How can a binder cover exposed hydrocarbon while satisfying the polar groups scattered through it? That is the problem posed by this site on a DUF3168 domain-containing protein, where helices and loops mix nonpolar side chains with amides, hydroxyls and charges. The binder is a nanobody, numbered sequentially along its chain rather than by an antibody scheme. All structures and outcomes here are computed, not measured.

Target sequence: MDSVLKDVGAYKNRILSLFINSPEIISLLLNDNLTDDNVENLVYSQIFPYLYVNETQTDQLSYLCIEVEVPRVPTKMIKDMKIIVWAYCHKGIMKYSKKDYLGTRADILADMADQCLTGSDSFGIGRPSLESVTYFFPNDKYYGRQLIYTMPEFKVKSR

Starting nanobody: QVQLVESGGGLVQAGGSLRLSCAASGSIPDDYIAGWYRQAPGKERELVAAISSRGTTNYADSVKGRFTISRDNAKNTVYLQMNSLKPEDTAVYYCNFYTYDLRSGFFKKIAYWGKGTPVTVSS

Folding the sequences together gives this model.
Amino acid sequence: MDSVLKDVGAYKNRILSLFINSPEIISLLLNDNLTDDNVENLVYSQIFPYLYVNETQTDQLSYLCIEVEVPRVPTKMIKDMKIIVWAYCHKGIMKYSKKDYLGTRADILADMADQCLTGSDSFGIGRPSLESVTYFFPNDKYYGRQLIYTMPEFKVKSR
Amino acid sequence: QVQLVESGGGLVQAGGSLRLSCAASGSIPDDYIAGWYRQAPGKERELVAAISSRGTTNYADSVKGRFTISRDNAKNTVYLQMNSLKPEDTAVYYCNFYTYDLRSGFFKKIAYWGKGTPVTVSS
Repeated sequence: MDSVLKDVGAYKNRILSLFINSPEIISLLLNDNLTDDNVENLVYSQIFPYLYVNETQTDQLSYLCIEVEVPRVPTKMIKDMKIIVWAYCHKGIMKYSKKDYLGTRADILADMADQCLTGSDSFGIGRPSLESVTYFFPNDKYYGRQLIYTMPEFKVKSR
Repeated sequence: QVQLVESGGGLVQAGGSLRLSCAASGSIPDDYIAGWYRQAPGKERELVAAISSRGTTNYADSVKGRFTISRDNAKNTVYLQMNSLKPEDTAVYYCNFYTYDLRSGFFKKIAYWGKGTPVTVSS
């Protein structure tokens, strides 16, 4: 027997796994200091399965945060699932140069996250549909993007 | 068991090119990342290039613009084209296929490694 809350957790873990296994994303988050230890430390320090905002405002780092919402559970199946991604950086590192890409560090990070989500069939029935791209301004030192996705038809696959 | 066999290494003059190949002898899950690492004498092993199963790539700063990673998923083979070689590129080059697994409740790297192929760039 499956529960909606178990399925939300499973989808969060799938999204985390997509991000951690993107060489481009982890290189950007680690400023090209790629070691297995540094990659391991990203989870719950720079990649979060909830909205995290550094309140001390001292770390000049980039962050990816995700949320999965199920606004209605009208049947035994999850419908209207929303995925929210926050891709944000300390303003002090926002200027960033990537060959053949025009944009801030946060714009590039958001684009990399979007490519992970829209290029994946890991949800079993389709790709998330990008519905909204807005700014995200959690405090005076950090700035980035909020991305909102919906799943047009969504069924939890039996495990 | 999966075995990885590197080829294409050797001695080359500075400014020259080499193409490394790494073929897997068994089944590797389709979501694994393929990568090339190198280790020079007295230094730690460092990432050179990585490519996801979907073709997204990452390169060390020291090789950007000179090296190109590619893969052929049908053959379970990853390649490293090395152009404009410098003496500082001298190292043993290792390929691997790996994934970071979060499903076991803790972080774990699952990896298959090759035995390495030496590359020497003479001045």

Each variant adds substitutions to the best design so far, initially the starting nanobody, and is compared with it.

## Variant 1

Problem: Suppose N58A/R103G were present. Would the nanobody be predicted to bind more poorly?

Solution: No, far better. In CDR2, Asn58 lies against target Pro23 and Ser27 and hydrogen-bonds to the serine, whereas Ala58 keeps only the proline contact. Position 103 in CDR3 has no steady contact as arginine or glycine. Elsewhere, binder Tyr37 gains a hydrogen bond to target Asp36, Ser52 meets target Pro23, and Phe107 reaches target Ile20. The nanobody may be settling more snugly, though neither substitution can be credited alone. Both are carried forward.

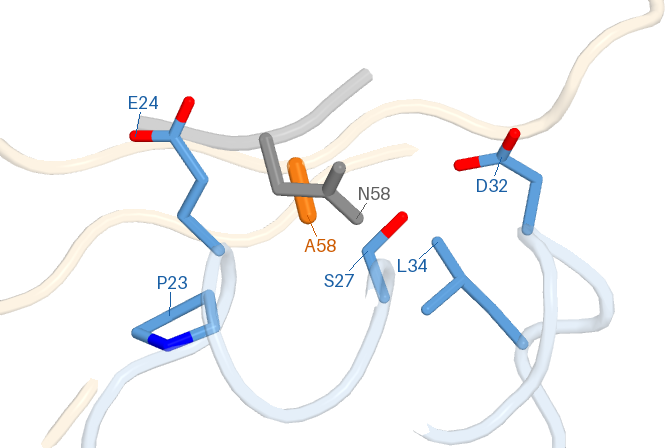
N58A near target Pro23, Glu24 and Ser27, with the old side chain gray, the new one orange and target residues blue. Dashes in these pictures mark polar contacts in a single prediction; the description keeps to bonds found in a majority of the models.

## Variant 2

Problem: Does A34M/I110Y do anything to predicted binding?

Solution: Yes, it weakens it greatly. Neither Ala34 in CDR1 nor Ile110 in CDR3 touches the target steadily, and the variant has no reliable docked arrangement, so contacts cannot explain the loss. The pair is dropped.

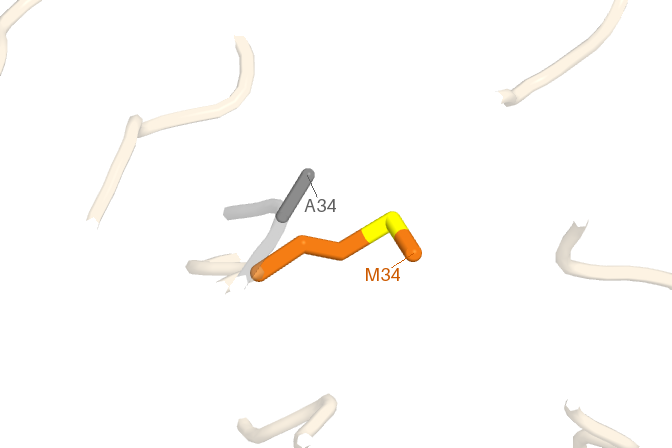
A34M, with no target residue close enough to draw.

## Variant 3

Problem: What is the computed verdict on Y100F/L102I?

Solution: Unfavourable, with much weaker binding. In CDR3, Tyr100 rests against target Ile20, Asn21 and Val39, and hydrogen-bonds to Asp36 and, through its own backbone, to Asn21. Phe100 keeps the backbone bond but loses the Asp36 link, and its ring lies against Val39 and Glu40. Position 102 touches target Asn13 either way. The missing hydroxyl is a plausible cause, although it is not tested alone. Neither substitution is kept.

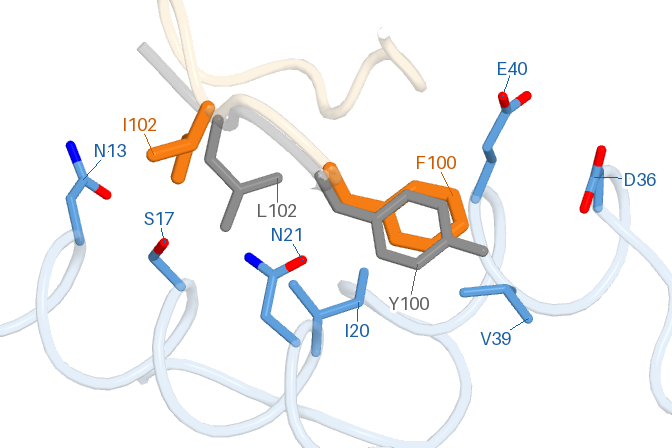
Y100F/L102I among target Asn13, Ile20, Asn21, Asp36, Val39 and Glu40.

## Variant 4

Problem: What is the predicted binding outcome of Y100F/K109Y?

Solution: A large reduction. In CDR3, Tyr100 hydrogen-bonds to target Asp36 and Lys109 forms a salt bridge with it. Removing the hydroxyl and the positive charge together probably leaves this acidic residue poorly served, but the new complex is too uncertain to confirm that. Both original residues stay.

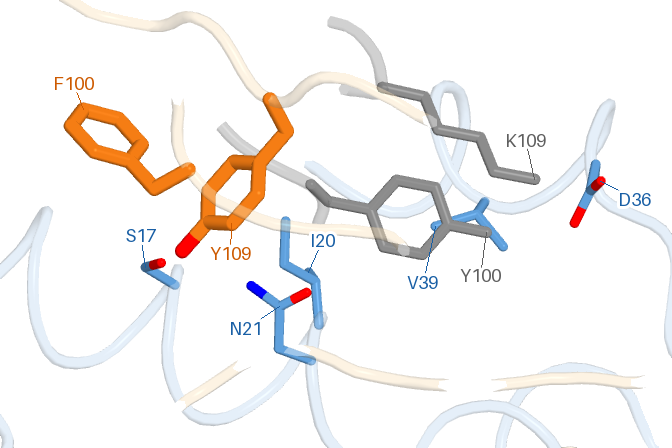
Y100F/K109Y laid onto the earlier design's pose, near target Ile20, Asn21, Asp36 and Val39.

## Variant 5

Problem: If the best design so far acquires I33R/I51K, which way would modelled binding move?

Solution: Sharply downward, most likely. Ile33 in CDR1 covers target Asn21 and Pro23, while Ile51 in CDR2 only grazes the proline. No dependable pose emerges for the variant. Long, charged side chains may suit this uncharged patch poorly, or may disturb the nanobody itself. The pair is discarded.

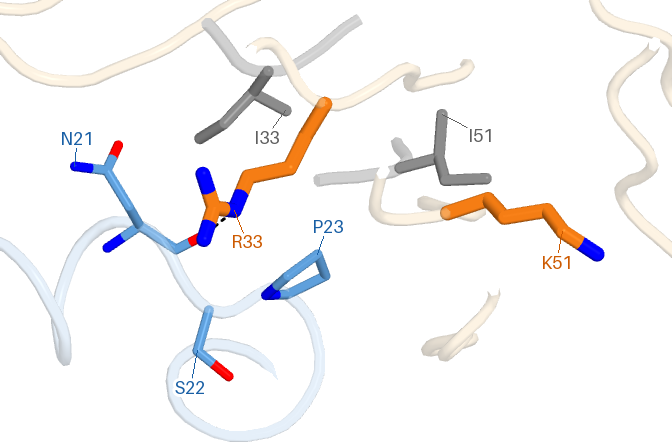
I33R/I51K beside target Asn21, Ser22 and Pro23.

## Variant 6

Problem: Is I33Y/T99I expected to enhance or reduce affinity?

Solution: It is expected to reduce it greatly. Ile33 sits against target Asn21 and Pro23, and Thr99 in CDR3 hydrogen-bonds to the same asparagine. Tyrosine adds a bulky ring and isoleucine lacks threonine's hydroxyl. Either could spoil the fit, but the variant cannot be placed with confidence. It is set aside.

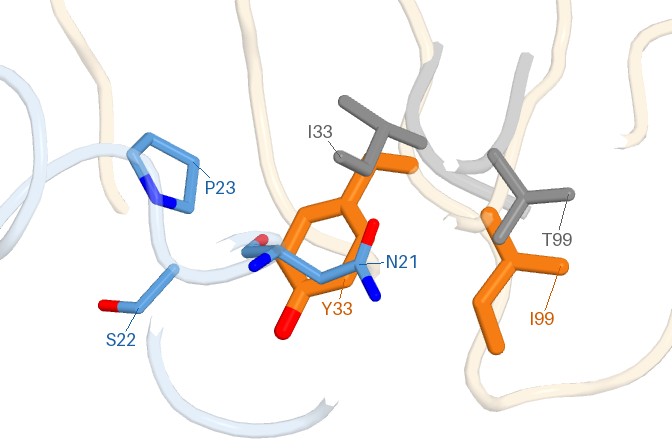
I33Y/T99I beside target Asn21, Ser22 and Pro23.

## Variant 7

Problem: Suppose A58V/Y100K were present. Would the nanobody be predicted to bind more poorly?

Solution: Yes, much more poorly. Valine enlarges the binder's small side chain against target Pro23. Lysine could in principle pair with target Asp36, but it lacks the ring that Tyr100 spreads over target Ile20 and Val39. Without a trustworthy pose, these explanations remain inferences. Neither substitution is kept.

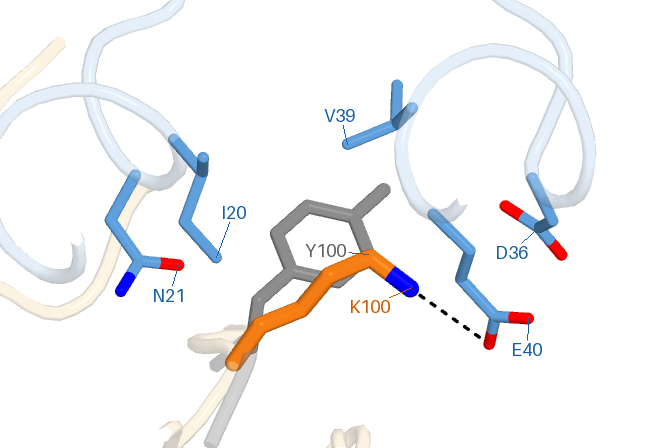
Y100K near target Ile20, Asn21, Asp36, Val39 and Glu40.

## Variant 8

Problem: Does S52G/A58T do anything to predicted binding?

Solution: Yes, it weakens it greatly. Ser52 and Ala58 in CDR2 both press against target Pro23. Gly52 hardly reaches it, while Thr58 keeps its contact and restores a hydrogen bond to target Ser27. Lost packing or a more flexible loop may outweigh that bond, which is also present in the starting design. Ser52 and Ala58 stay.

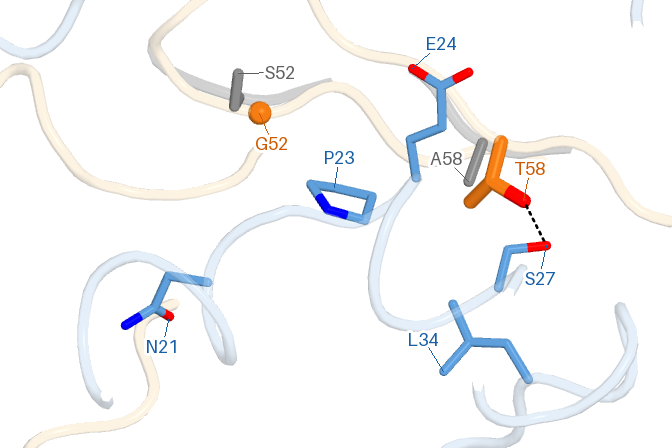
S52G/A58T near target Asn21, Pro23, Glu24 and Ser27.

## Variant 9

Problem: What is the computed verdict on S52L/K109R?

Solution: Strongly unfavourable. Leucine needs more room than Ser52 against target Pro23. Arginine keeps the charge that Lys109 offers target Asp36, but changes its shape and reach. The variant docks too uncertainly to show which matters, and it is dropped.

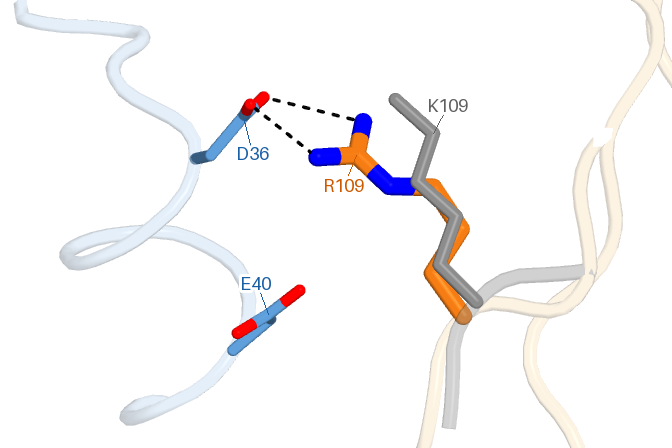
K109R near target Asp36 and Glu40.

## Variant 10

Problem: What is the predicted binding outcome of A34M/T56S?

Solution: An improvement. Thr56 in CDR2 only brushes target Ser22, Pro23, Glu24 and Gln115. Ser56 nestles against Ser22 and hydrogen-bonds to it and to the Glu24 backbone, perhaps because losing a methyl group lets the hydroxyl approach. Position 34 still has no steady contact. Elsewhere, binder Asp31 gains a salt bridge with target Arg14, and binder Arg54 meets target Leu18, though it also nears the like charge of Arg14.

Both substitutions are carried forward, and the credit cannot be divided. Since Met34 is tolerated here, the loss in variant 2 may stem from I110Y or from that particular pairing.

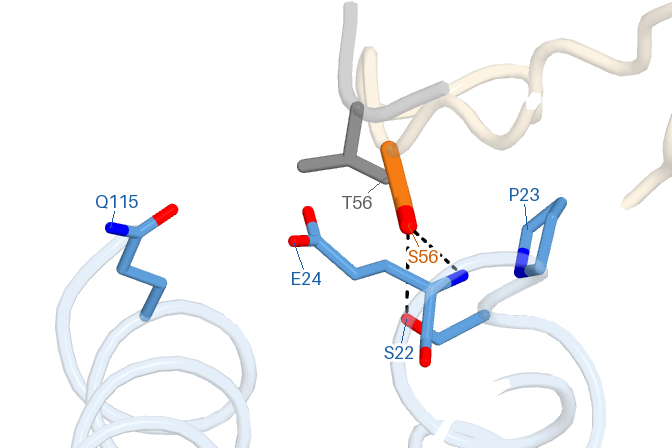
T56S near target Ser22, Pro23, Glu24 and Gln115.

## Variant 11

Problem: If the best design so far acquires S52E/Y98I, which way would modelled binding move?

Solution: Far downward, most likely. Glutamate brings length and charge to where Ser52 meets target Pro23, and isoleucine removes the ring that Tyr98 in CDR3 lays against target Asp36. No convincing pose results, so either could be responsible. The pair is discarded.

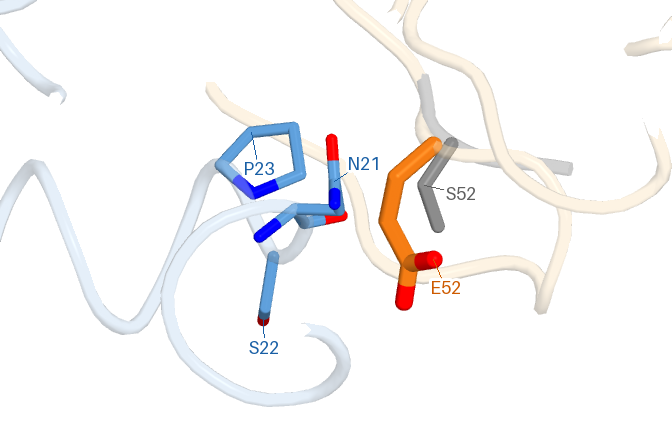
S52E laid onto the earlier design's pose, beside target Asn21, Ser22 and Pro23.

## Variant 12

Problem: Is D31Y/I33T expected to enhance or reduce affinity?

Solution: It is expected to reduce it greatly. In CDR1, Tyr31 trades the salt bridge between Asp31 and target Arg14 for contact with target Leu18 and Asn21 and a hydrogen bond to Ser122. The smaller, more polar Thr33 loses Ile33's hold on target Asn21 and Pro23. Binder Arg54 no longer sits near Arg14, but the gains apparently cannot offset the losses. Neither substitution is kept.

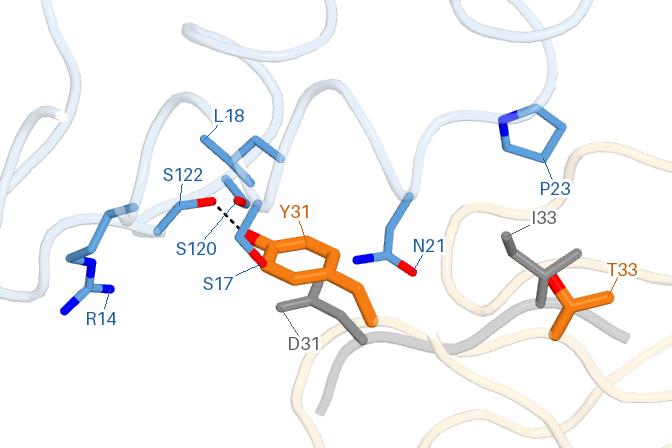
D31Y/I33T among target Arg14, Leu18, Asn21, Pro23 and Ser122.

## Variant 13

Problem: Suppose Y100I/L102Y were present. Would the nanobody be predicted to bind more poorly?

Solution: Yes, much more poorly. Ile100 keeps contact with target Ile20 and Val39 and the backbone bond to Asn21. It loses the packing on Asn21 and Tyr100's hydrogen bond to Asp36, which in the best design so far goes to that residue's backbone. Binder Thr99 also loses its bond to Asn21. Tyr102 adds target Leu16 to the Asn13 contact, but extra packing seems a poor exchange for these polar links. The variant is set aside.

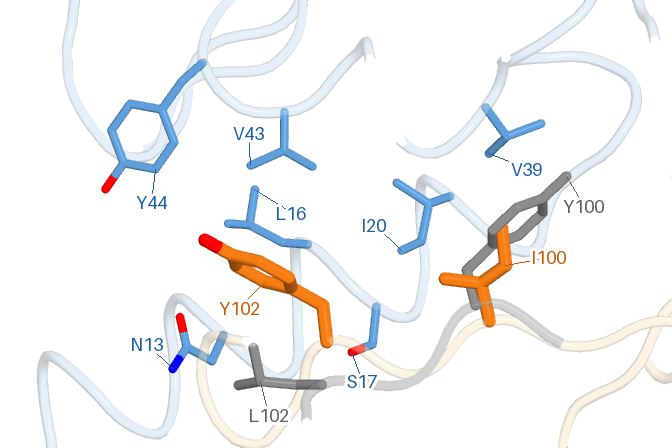
Y100I/L102Y near target Asn13, Leu16, Ile20 and Val39.

## Variant 14

Problem: Does Y98F/Y100W do anything to predicted binding?

Solution: Yes, it weakens it greatly. Both binder tyrosines meet target Asp36. Their replacements remain aromatic but lack hydroxyls, and tryptophan is larger. This suggests that rings alone are not enough, although there is no reliable pose to inspect. Both tyrosines stay.

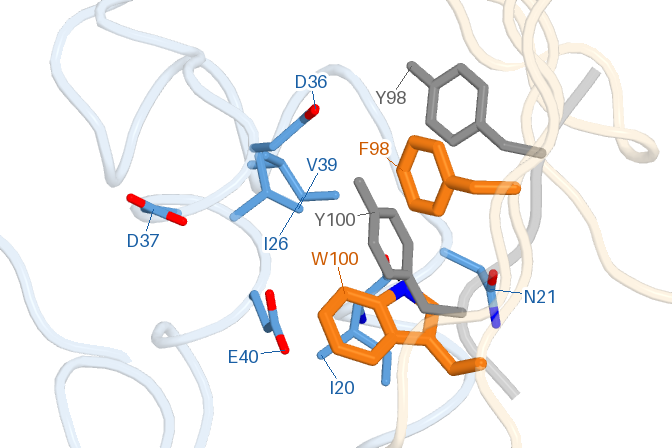
Y98F/Y100W near target Ile20, Asn21, Asp36 and Val39.

## Variant 15

Problem: What is the computed verdict on T57A/A111D?

Solution: Neutral, with binding about unchanged. Thr57 in CDR2 skims target Pro23 and Glu24, and Ala57 skims only Glu24. Position 111 in CDR3 has no steady contact before or after. These peripheral positions presumably contribute little, and the pair is not carried forward.

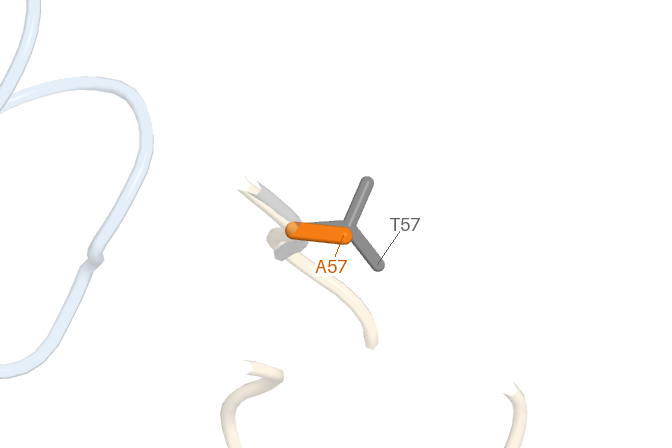
T57A, with no target residue close enough to draw.

## What the target wants

The best design overall is variant 10, carrying A34M/T56S/N58A/R103G. It is predicted to bind far better than the starting nanobody, with moderate confidence in the modelled interface.

Final sequence: QVQLVESGGGLVQAGGSLRLSCAASGSIPDDYIMGWYRQAPGKERELVAAISSRGSTAYADSVKGRFTISRDNAKNTVYLQMNSLKPEDTAVYYCNFYTYDLGSGFFKKIAYWGKGTPVTVSS

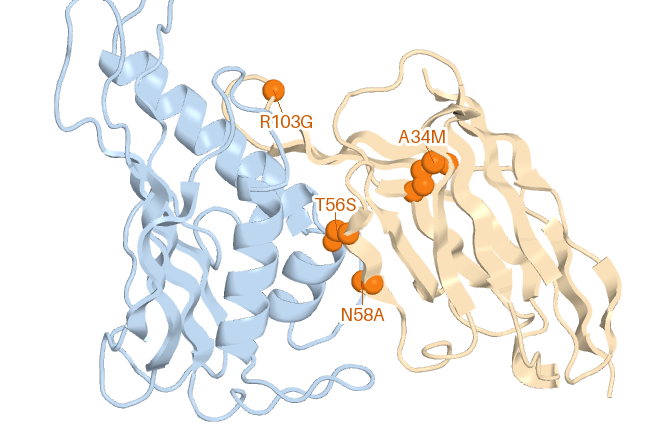
The final complex, with the target pale blue, the binder pale orange and side chains that differ from the start as orange spheres.

Because substitutions come in pairs, preferences at single positions are inferences. Around target Pro23, the predictions favor binder Ile33 alongside the small Ala50, Ser52 and Ala58, with Ser56 offering a hydroxyl to target Ser22 and Glu24. Over target Ile20, Asn21 and Val39, they favor Tyr100, which combines a ring with hydrogen bonding. Binder Thr99 bonds to Asn21, and Phe107 covers target Leu16, Ser17, Ile20 and Val43. Target Asp36 is met by binder Tyr37, Tyr98, Tyr100 and the positive Lys109, while target Arg14 pairs with the negative Asp31.

The predictions argue against bulk or charge beside target Pro23, trimming away the packing of binder Ile33 or Ser52, replacing Tyr100, and stripping polar partners from target Asn21 or Asp36. They favor close fit with well-placed polar groups over simply adding contacts.